The target is the crossover junction endodeoxyribonuclease RusA from Pasteurellaceae.

Target sequence: MVELILPYPPSVNDYWRWVSKTRRVVCKRGKDYQWATFLATRNKPKFGGQVEIECDVYFPDNRDRDLDNLGKCILDSLVYSKVIVDDSRKYVKKLTFEDKGNQKGGAVIVRIKERLNVN

Starting minibinder sequence: SNAEEIERSLRIIALALSSLENLREFVVRKVRNGNGSDDPDDDPLNVELVVAYVRSLLRLIIHHIRRIIRRLRQQ

Modelled complex:
Amino acid sequence: MVELILPYPPSVNDYWRWVSKTRRVVCKRGKDYQWATFLATRNKPKFGGQVEIECDVYFPDNRDRDLDNLGKCILDSLVYSKVIVDDSRKYVKKLTFEDKGNQKGGAVIVRIKERLNVN
Amino acid sequence: SNAEEIERSLRIIALALSSLENLREFVVRKVRNGNGSDDPDDDPLNVELVVAYVRSLLRLIIHHIRRIIRRLRQQ
């Protein structure tokens, strides 16, 4: 099992920008988040198989926020850093988010464990 | 239980301290090796990101120290 601390991610609209109806690119804030994830994971084990991922979320403020958009940015950055192979259902078999209240600036504690031989 | 929550907060503090040490080691390597490397994975040090990440880690440490103190006062 691997445990790591990431910054609170940007929104989906701050992470990606659409350049056509079917294509998007990673924005500066998205690239910055990918770099932060690389920093946090550079000395951590990488997973080549199926995983379960749990996220404890410390929100930066009291505003109503979209938890599933958090997952898109977090998972993309983990794929980019090669911590996990891919964020599809083939590889991510469980994904949970728990609200841990507020903290100025926010943070996310991510736990990743290998899912063994689930048949 | 209070004991389980204190233990969890202590583990999170330890994780944040380990993350700060990893970051310190990364920064030292960048300073010693410079930014003149031809390695495509050797991007320039982004000071603003490093500072923001350090602040996030320090805030998380302070948050969990406060939680431990609060729970000890309840014992």
């Amino acid at each position: 099992m691997v445990e790591l601390i990431l910054p609170y991610p940007p929104s989906v609209n701050d992470y990606w920008r659409w350049v056509s109806k079917t294509r998007r690119v990673v924005c500066k804030r998205g690239k910055d988040y990918q770099w932060a994830t690389f920093l946090a994971t550079r000395n951590k084990p990488k997973f080549g198989g199926q995983v379960e991922i749990e996220c404890d979320v410390y929100f930066p403020d009291n505003r109503d926020r979209d938890l599933d958009n958090l997952g898109k940015c977090i998972l993309d950055s983990l794929v980019y850093s090669k911590v996990i192979v891919d964020d599809s259902r083939k590889y991510v078999k469980k994904l949970t988010f728990e609200d841990k209240g507020n903290q100025k600036g926010g943070a996310v504690i991510v736990r990743i464990k290998e899912r063994l031989n689930v048949n | 239980s209070n004991a389980e929550e204190i233990e969890r907060s202590l583990r999170i503090i330890a994780l944040a301290l380990s993350s700060l040490e990893n970051l310190r080691e990364f920064v030292v390597r960048k300073v010693r090796n410079g930014n003149g490397s031809d390695d495509p994975d050797d991007d320039p040090l982004n000071v603003e990101l490093v500072v923001a990440y350090v602040r996030s880690l320090l805030r998380l440490i302070i948050h969990h120290i406060r939680r431990i103190i609060r729970r000890l006062r309840q014992q």

All structures and outcomes described here are computed predictions, and none has been measured in an experiment.

Round 1 makes the mutation L60F in the starting design, our first baseline, and the variant ranks worse. On the binder's second helix, L60 rests against target I5, Y58, Q103 and I109. Phenylalanine keeps these partners and adds A107, but binder H64 loses its hydrogen bond to target Y58 and binder R59 leaves target Q103. The larger ring may disturb its neighbors.

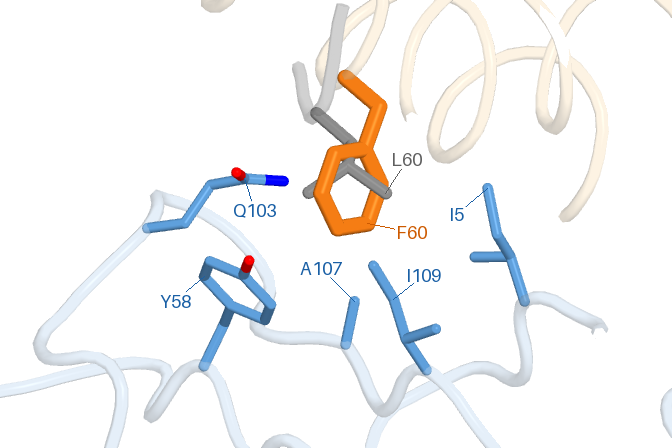
L60F beside target I5, Y58, Q103, A107 and I109, with the old side chain gray, the new one orange and target residues blue. Throughout, dashed lines are the polar contacts of just the one model drawn; the text goes by what most predictions agree on, which may be fewer bonds.

Round 2 tries D43S in the loop between the binder's helices, and the ranking hardly moves. Aspartate lies against target W35, whereas serine only grazes W35 and F38. The aspartate's contact seems to contribute little, and the baseline stays.

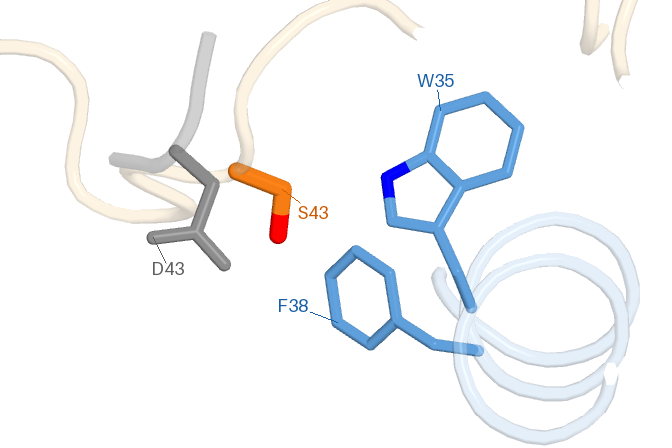
D43S with target W35 and F38.

Round 3 combines N22W, V50I and H64I, which the calculation disfavors. On the first helix, tryptophan gives up N22's hydrogen bonds to target R42, N43 and the L39 backbone. Binder I64 likewise trades a hydrogen bond to target Y58 for packing, while I50 gains target W35. The salt bridge from binder E25 to target R42 also disappears. Lost polar pairings plausibly outweigh the added hydrophobic contact, though no single mutation can be blamed.

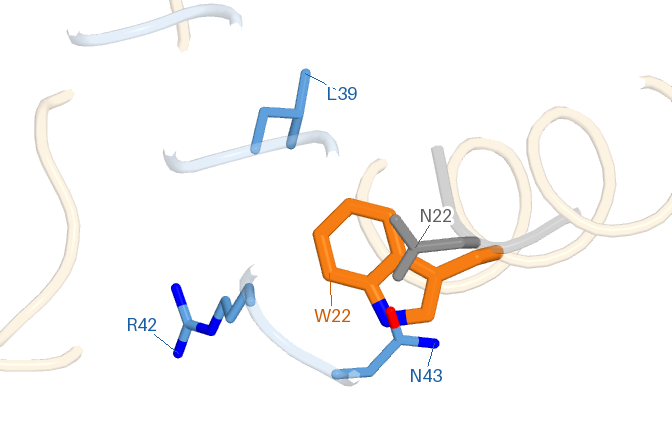
N22W with target L39, R42 and N43.

In round 4, A16V is predicted to bind better. Alanine on the first helix scarcely reaches target I5, but valine packs against it. Its two extra methyl groups probably fill a gap over this hydrophobic strand residue. A16V joins the baseline.

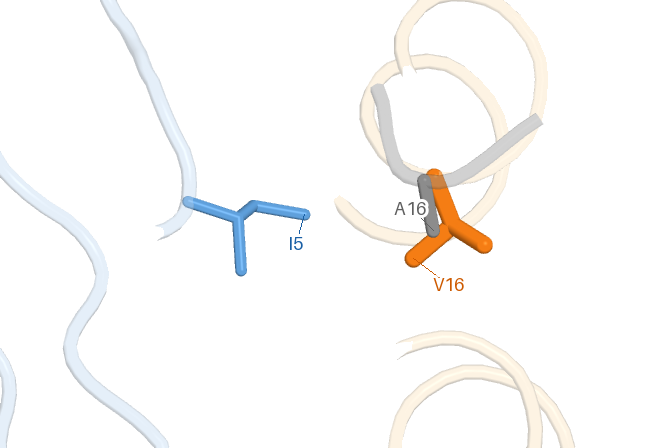
A16V next to target I5.

Round 5 tests D42E, which ranks level with the baseline. Neither acid makes a lasting contact with the target from this loop position, consistent with the extra length making no difference here. The mutation is not kept.

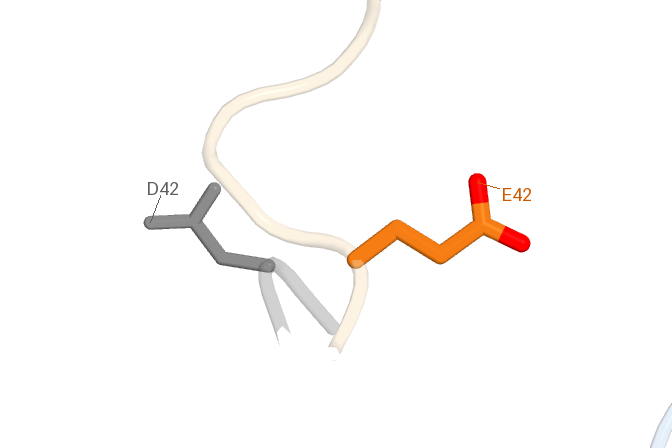
D42E, with no target residue near enough to draw.

Round 6 places P44Y in the loop, and predicted binding is about the same. Proline brushes target W35, while tyrosine packs against it and adds a backbone hydrogen bond. The contacts do not explain why this brings no gain. Proline stays.

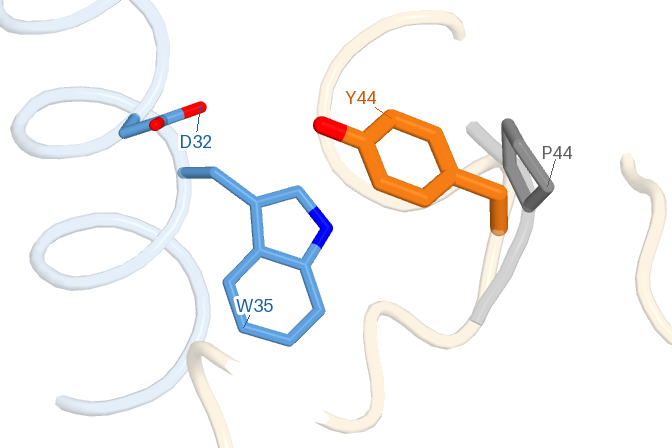
P44Y with target D32 and W35.

Round 7 brings together N22D, F26Y and Y53H, and the design ranks far worse. Of N22's hydrogen bonds, aspartate retains only the one to target N43. Binder Y26 still meets target W35 and L39 but loses R42. Binder H53 keeps target P7 but loses L39 and the hydrogen bond to the I5 backbone, perhaps because histidine is shorter. Three sites lose contacts at once, so their shares of the cost are unknown.

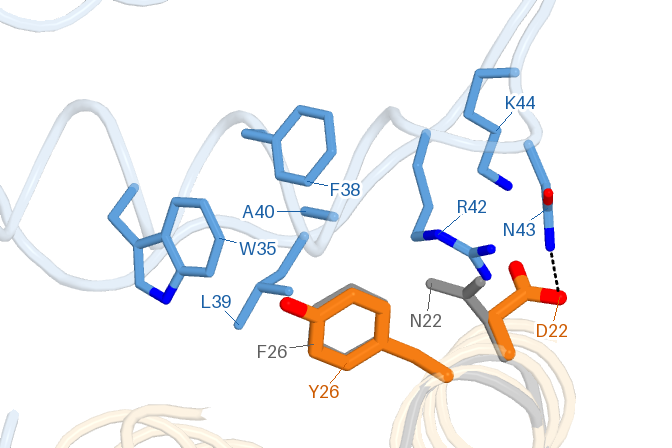
N22D and F26Y among target W35, F38, L39, A40, R42, N43 and K44.

With L15F, F26D and L49N, round 8 is predicted to bind far worse. In the baseline, L15 covers target E3, L4 and I5, F26 covers W35, L39 and R42, and L49 meets D32 and W35. The variant cannot be placed reliably on the target, so there are no new contacts to read. Putting two polar groups where hydrophobic ones met target W35 is a plausible cause.

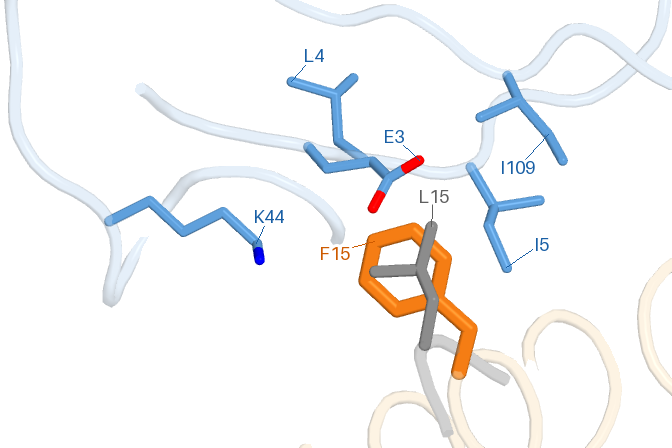
L15F with target E3, L4, I5, K44 and I109.

Round 9 pairs E25L with L60Y and is strongly disfavored by the calculation. Again, no trustworthy bound arrangement emerges. Leucine cannot replace E25's salt bridge to target R42, and tyrosine may crowd the site of binder L60, as suspected for phenylalanine. Either or both could be responsible.

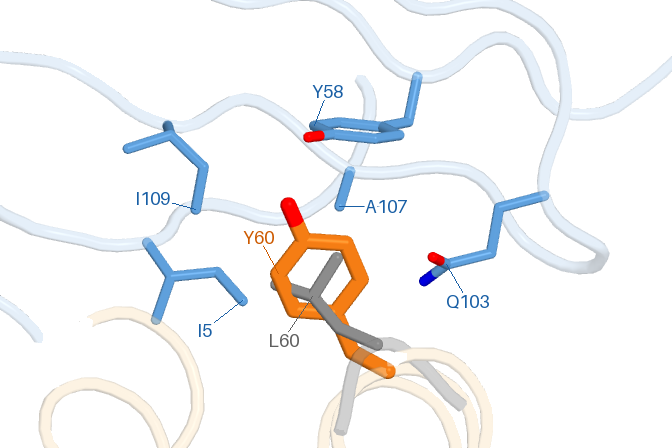
L60Y with target I5, Y58, Q103, A107 and I109.

Round 10 introduces D42E, D43P and L49V, and the trio ranks better. Binder E42 now reaches target F38, P43 touches F38 as well as W35, and V49, on the second helix, adds A36 to D32 and W35. Elsewhere, binder F26 gains target F38, N46 hydrogen-bonds to D32, and E48 forms a salt bridge with K28. Proline's rigidity and valine's smaller size may help this region settle against the target helix. D42E alone was neutral, but its role in this company is unresolved. All three enter the baseline.

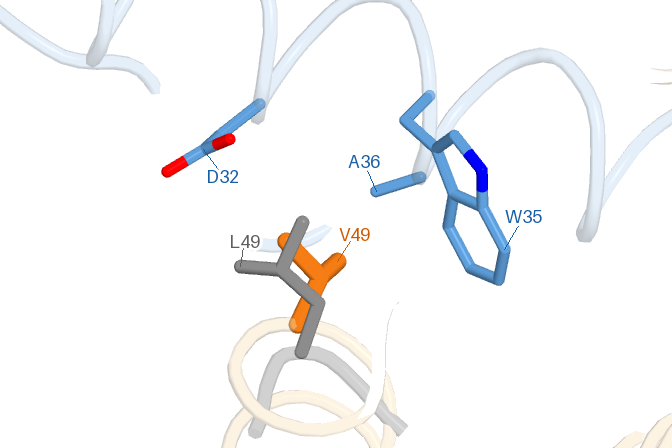
L49V with target D32, W35 and A36.

Round 11 applies L15F, P43A and Y53R, and predicted binding is much worse. Binder F15 and A43 keep their predecessors' partners. R53 still hydrogen-bonds to the target I5 backbone but exchanges P7 for A40, and binder N22 stops packing against target R42. These modest shifts do not account for so large a drop.

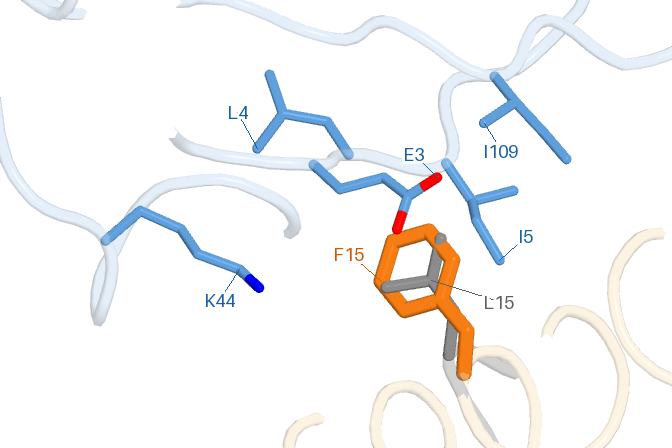
L15F beside target E3, L4, I5, K44 and I109.

Round 12 makes S19L on the first helix, and it ranks worse. Serine only skims target I5, and leucine manages just glancing contact with I5, L39 and A40. The contacts offer no clear cause, though the added bulk evidently finds no snug fit.

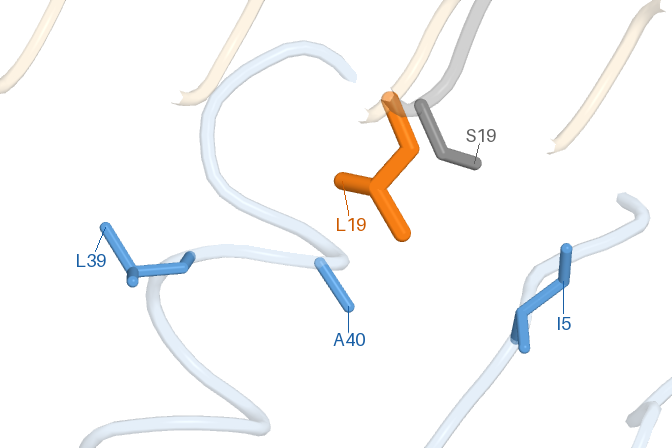
S19L with target I5, L39 and A40.

In round 13, R59A leaves the ranking essentially unchanged. Arginine on the second helix lies against target Q103 and K104, close to the lysine's positive charge, whereas alanine touches only Q103. Reduced repulsion may offset reduced packing. The baseline keeps arginine.

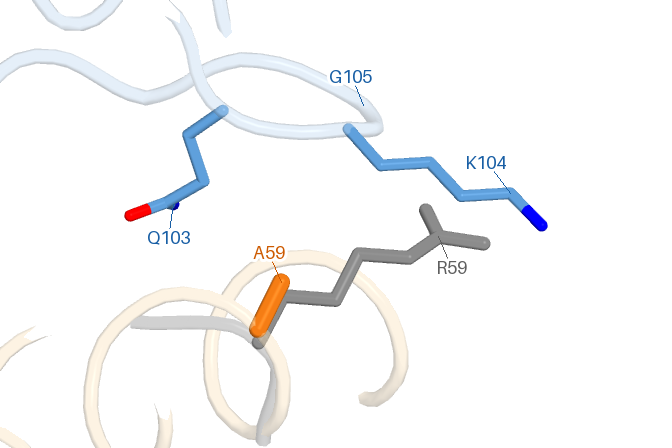
R59A with target Q103, K104 and G105.

Round 14 combines L23T and S56V, and the calculation favors the pair. Threonine preserves leucine's contact with target L39. Valine gives up serine's hydrogen bond to the target G106 backbone and instead sits against P7, whose nonpolar ring may suit it. Binder H63 gains target Y58 and Q103, while R59 and L60 lose Q103 and N46 loses its bond to D32. Neither mutation is tested alone, and both are carried forward.

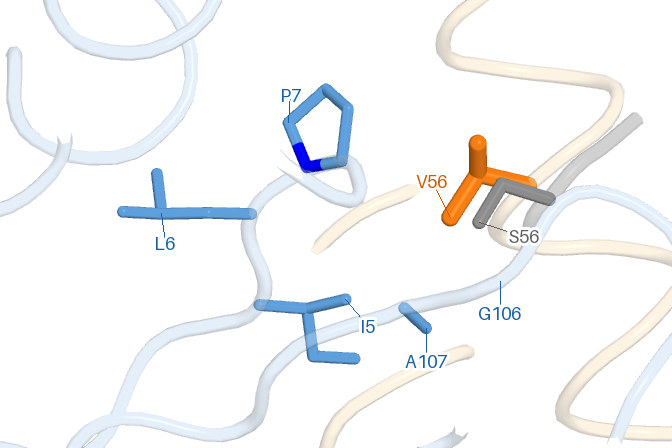
S56V with target I5, L6, P7, G106 and A107.

Round 15 tries R8E with E42D and ranks about even with the baseline. On the first helix, R8 sits near the like charges of target K100 and R111. Glutamate forms a salt bridge with K100 but approaches the target's acidic D56, and the shorter binder D42 loses target F38. The effects may cancel, and neither mutation is kept.

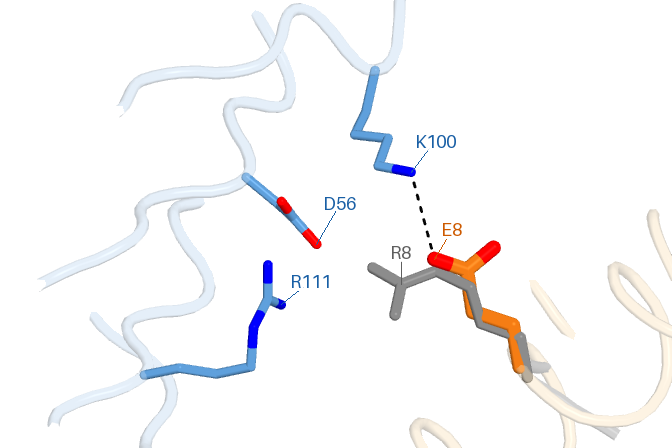
R8E with target D56, K100 and R111.

Round 16 makes N22T, N46D and V49H, a set predicted to bind worse. Threonine reduces N22's network to a backbone hydrogen bond with target R42 and packing against N43. Binder D46 still touches target W35, while H49 gains a hydrogen bond to D32 but loses A36. Binder T23 also loses target L39, P44 its backbone bond to W35, and E48 its salt bridge to K28. Despite some new packing along the second helix, the fit against the target helix appears looser.

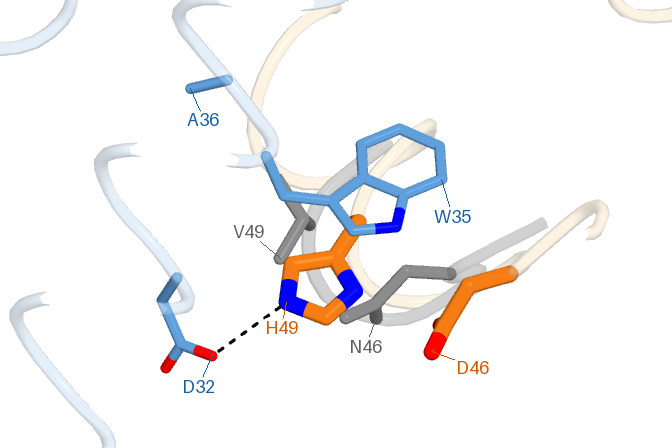
V49H and N46D with target D32, W35 and A36.

The best design overall is the baseline from round 14. It carries A16V, L23T, D42E, D43P, L49V and S56V, ranks far better than the start, and has a confidently predicted interface.

Final sequence: SNAEEIERSLRIIALVLSSLENTREFVVRKVRNGNGSDDPDEPPLNVEVVVAYVRVLLRLIIHHIRRIIRRLRQQ

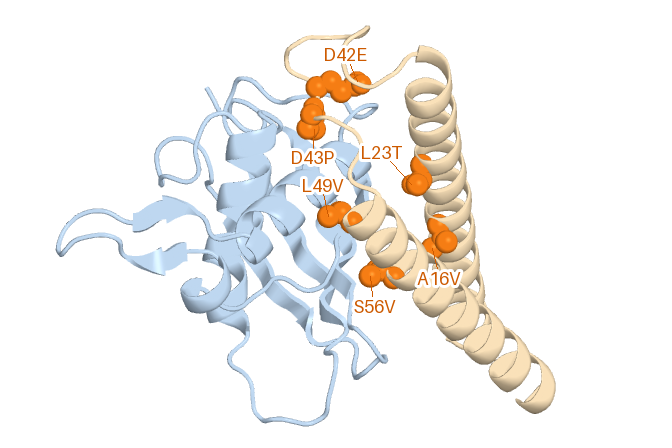
The whole final complex, with the target pale blue, the binder pale orange and side chains that differ from the start as orange spheres.

Against this target, the predictions favor compact hydrophobic side chains over two patches. Around target I5, P7 and I109, these are binder I12, L15, V16, V56, L57 and L60, joined by Y53, which both packs and hydrogen-bonds to the target backbone. Along the target helix bearing W35, F38 and L39, the favored combination is aromatic F26 with the smaller T23, P43 and V49, and E42 reaching in from the loop. The best design also keeps polar pairings from binder N22 to target L39, R42 and N43, from H64 to Y58, and from R11, E25 and E48 to E3, R42 and K28, respectively.

The predictions disfavor phenylalanine at binder position 60 and leucine at 19. Every variant that replaces binder L15, N22, F26 or Y53, or makes position 49 polar, also ranks worse, although those mutations always come with others and so warrant caution more than a firm rule. Removing like-charge neighbors at binder positions 8 and 59 brings no predicted gain in the variants tried.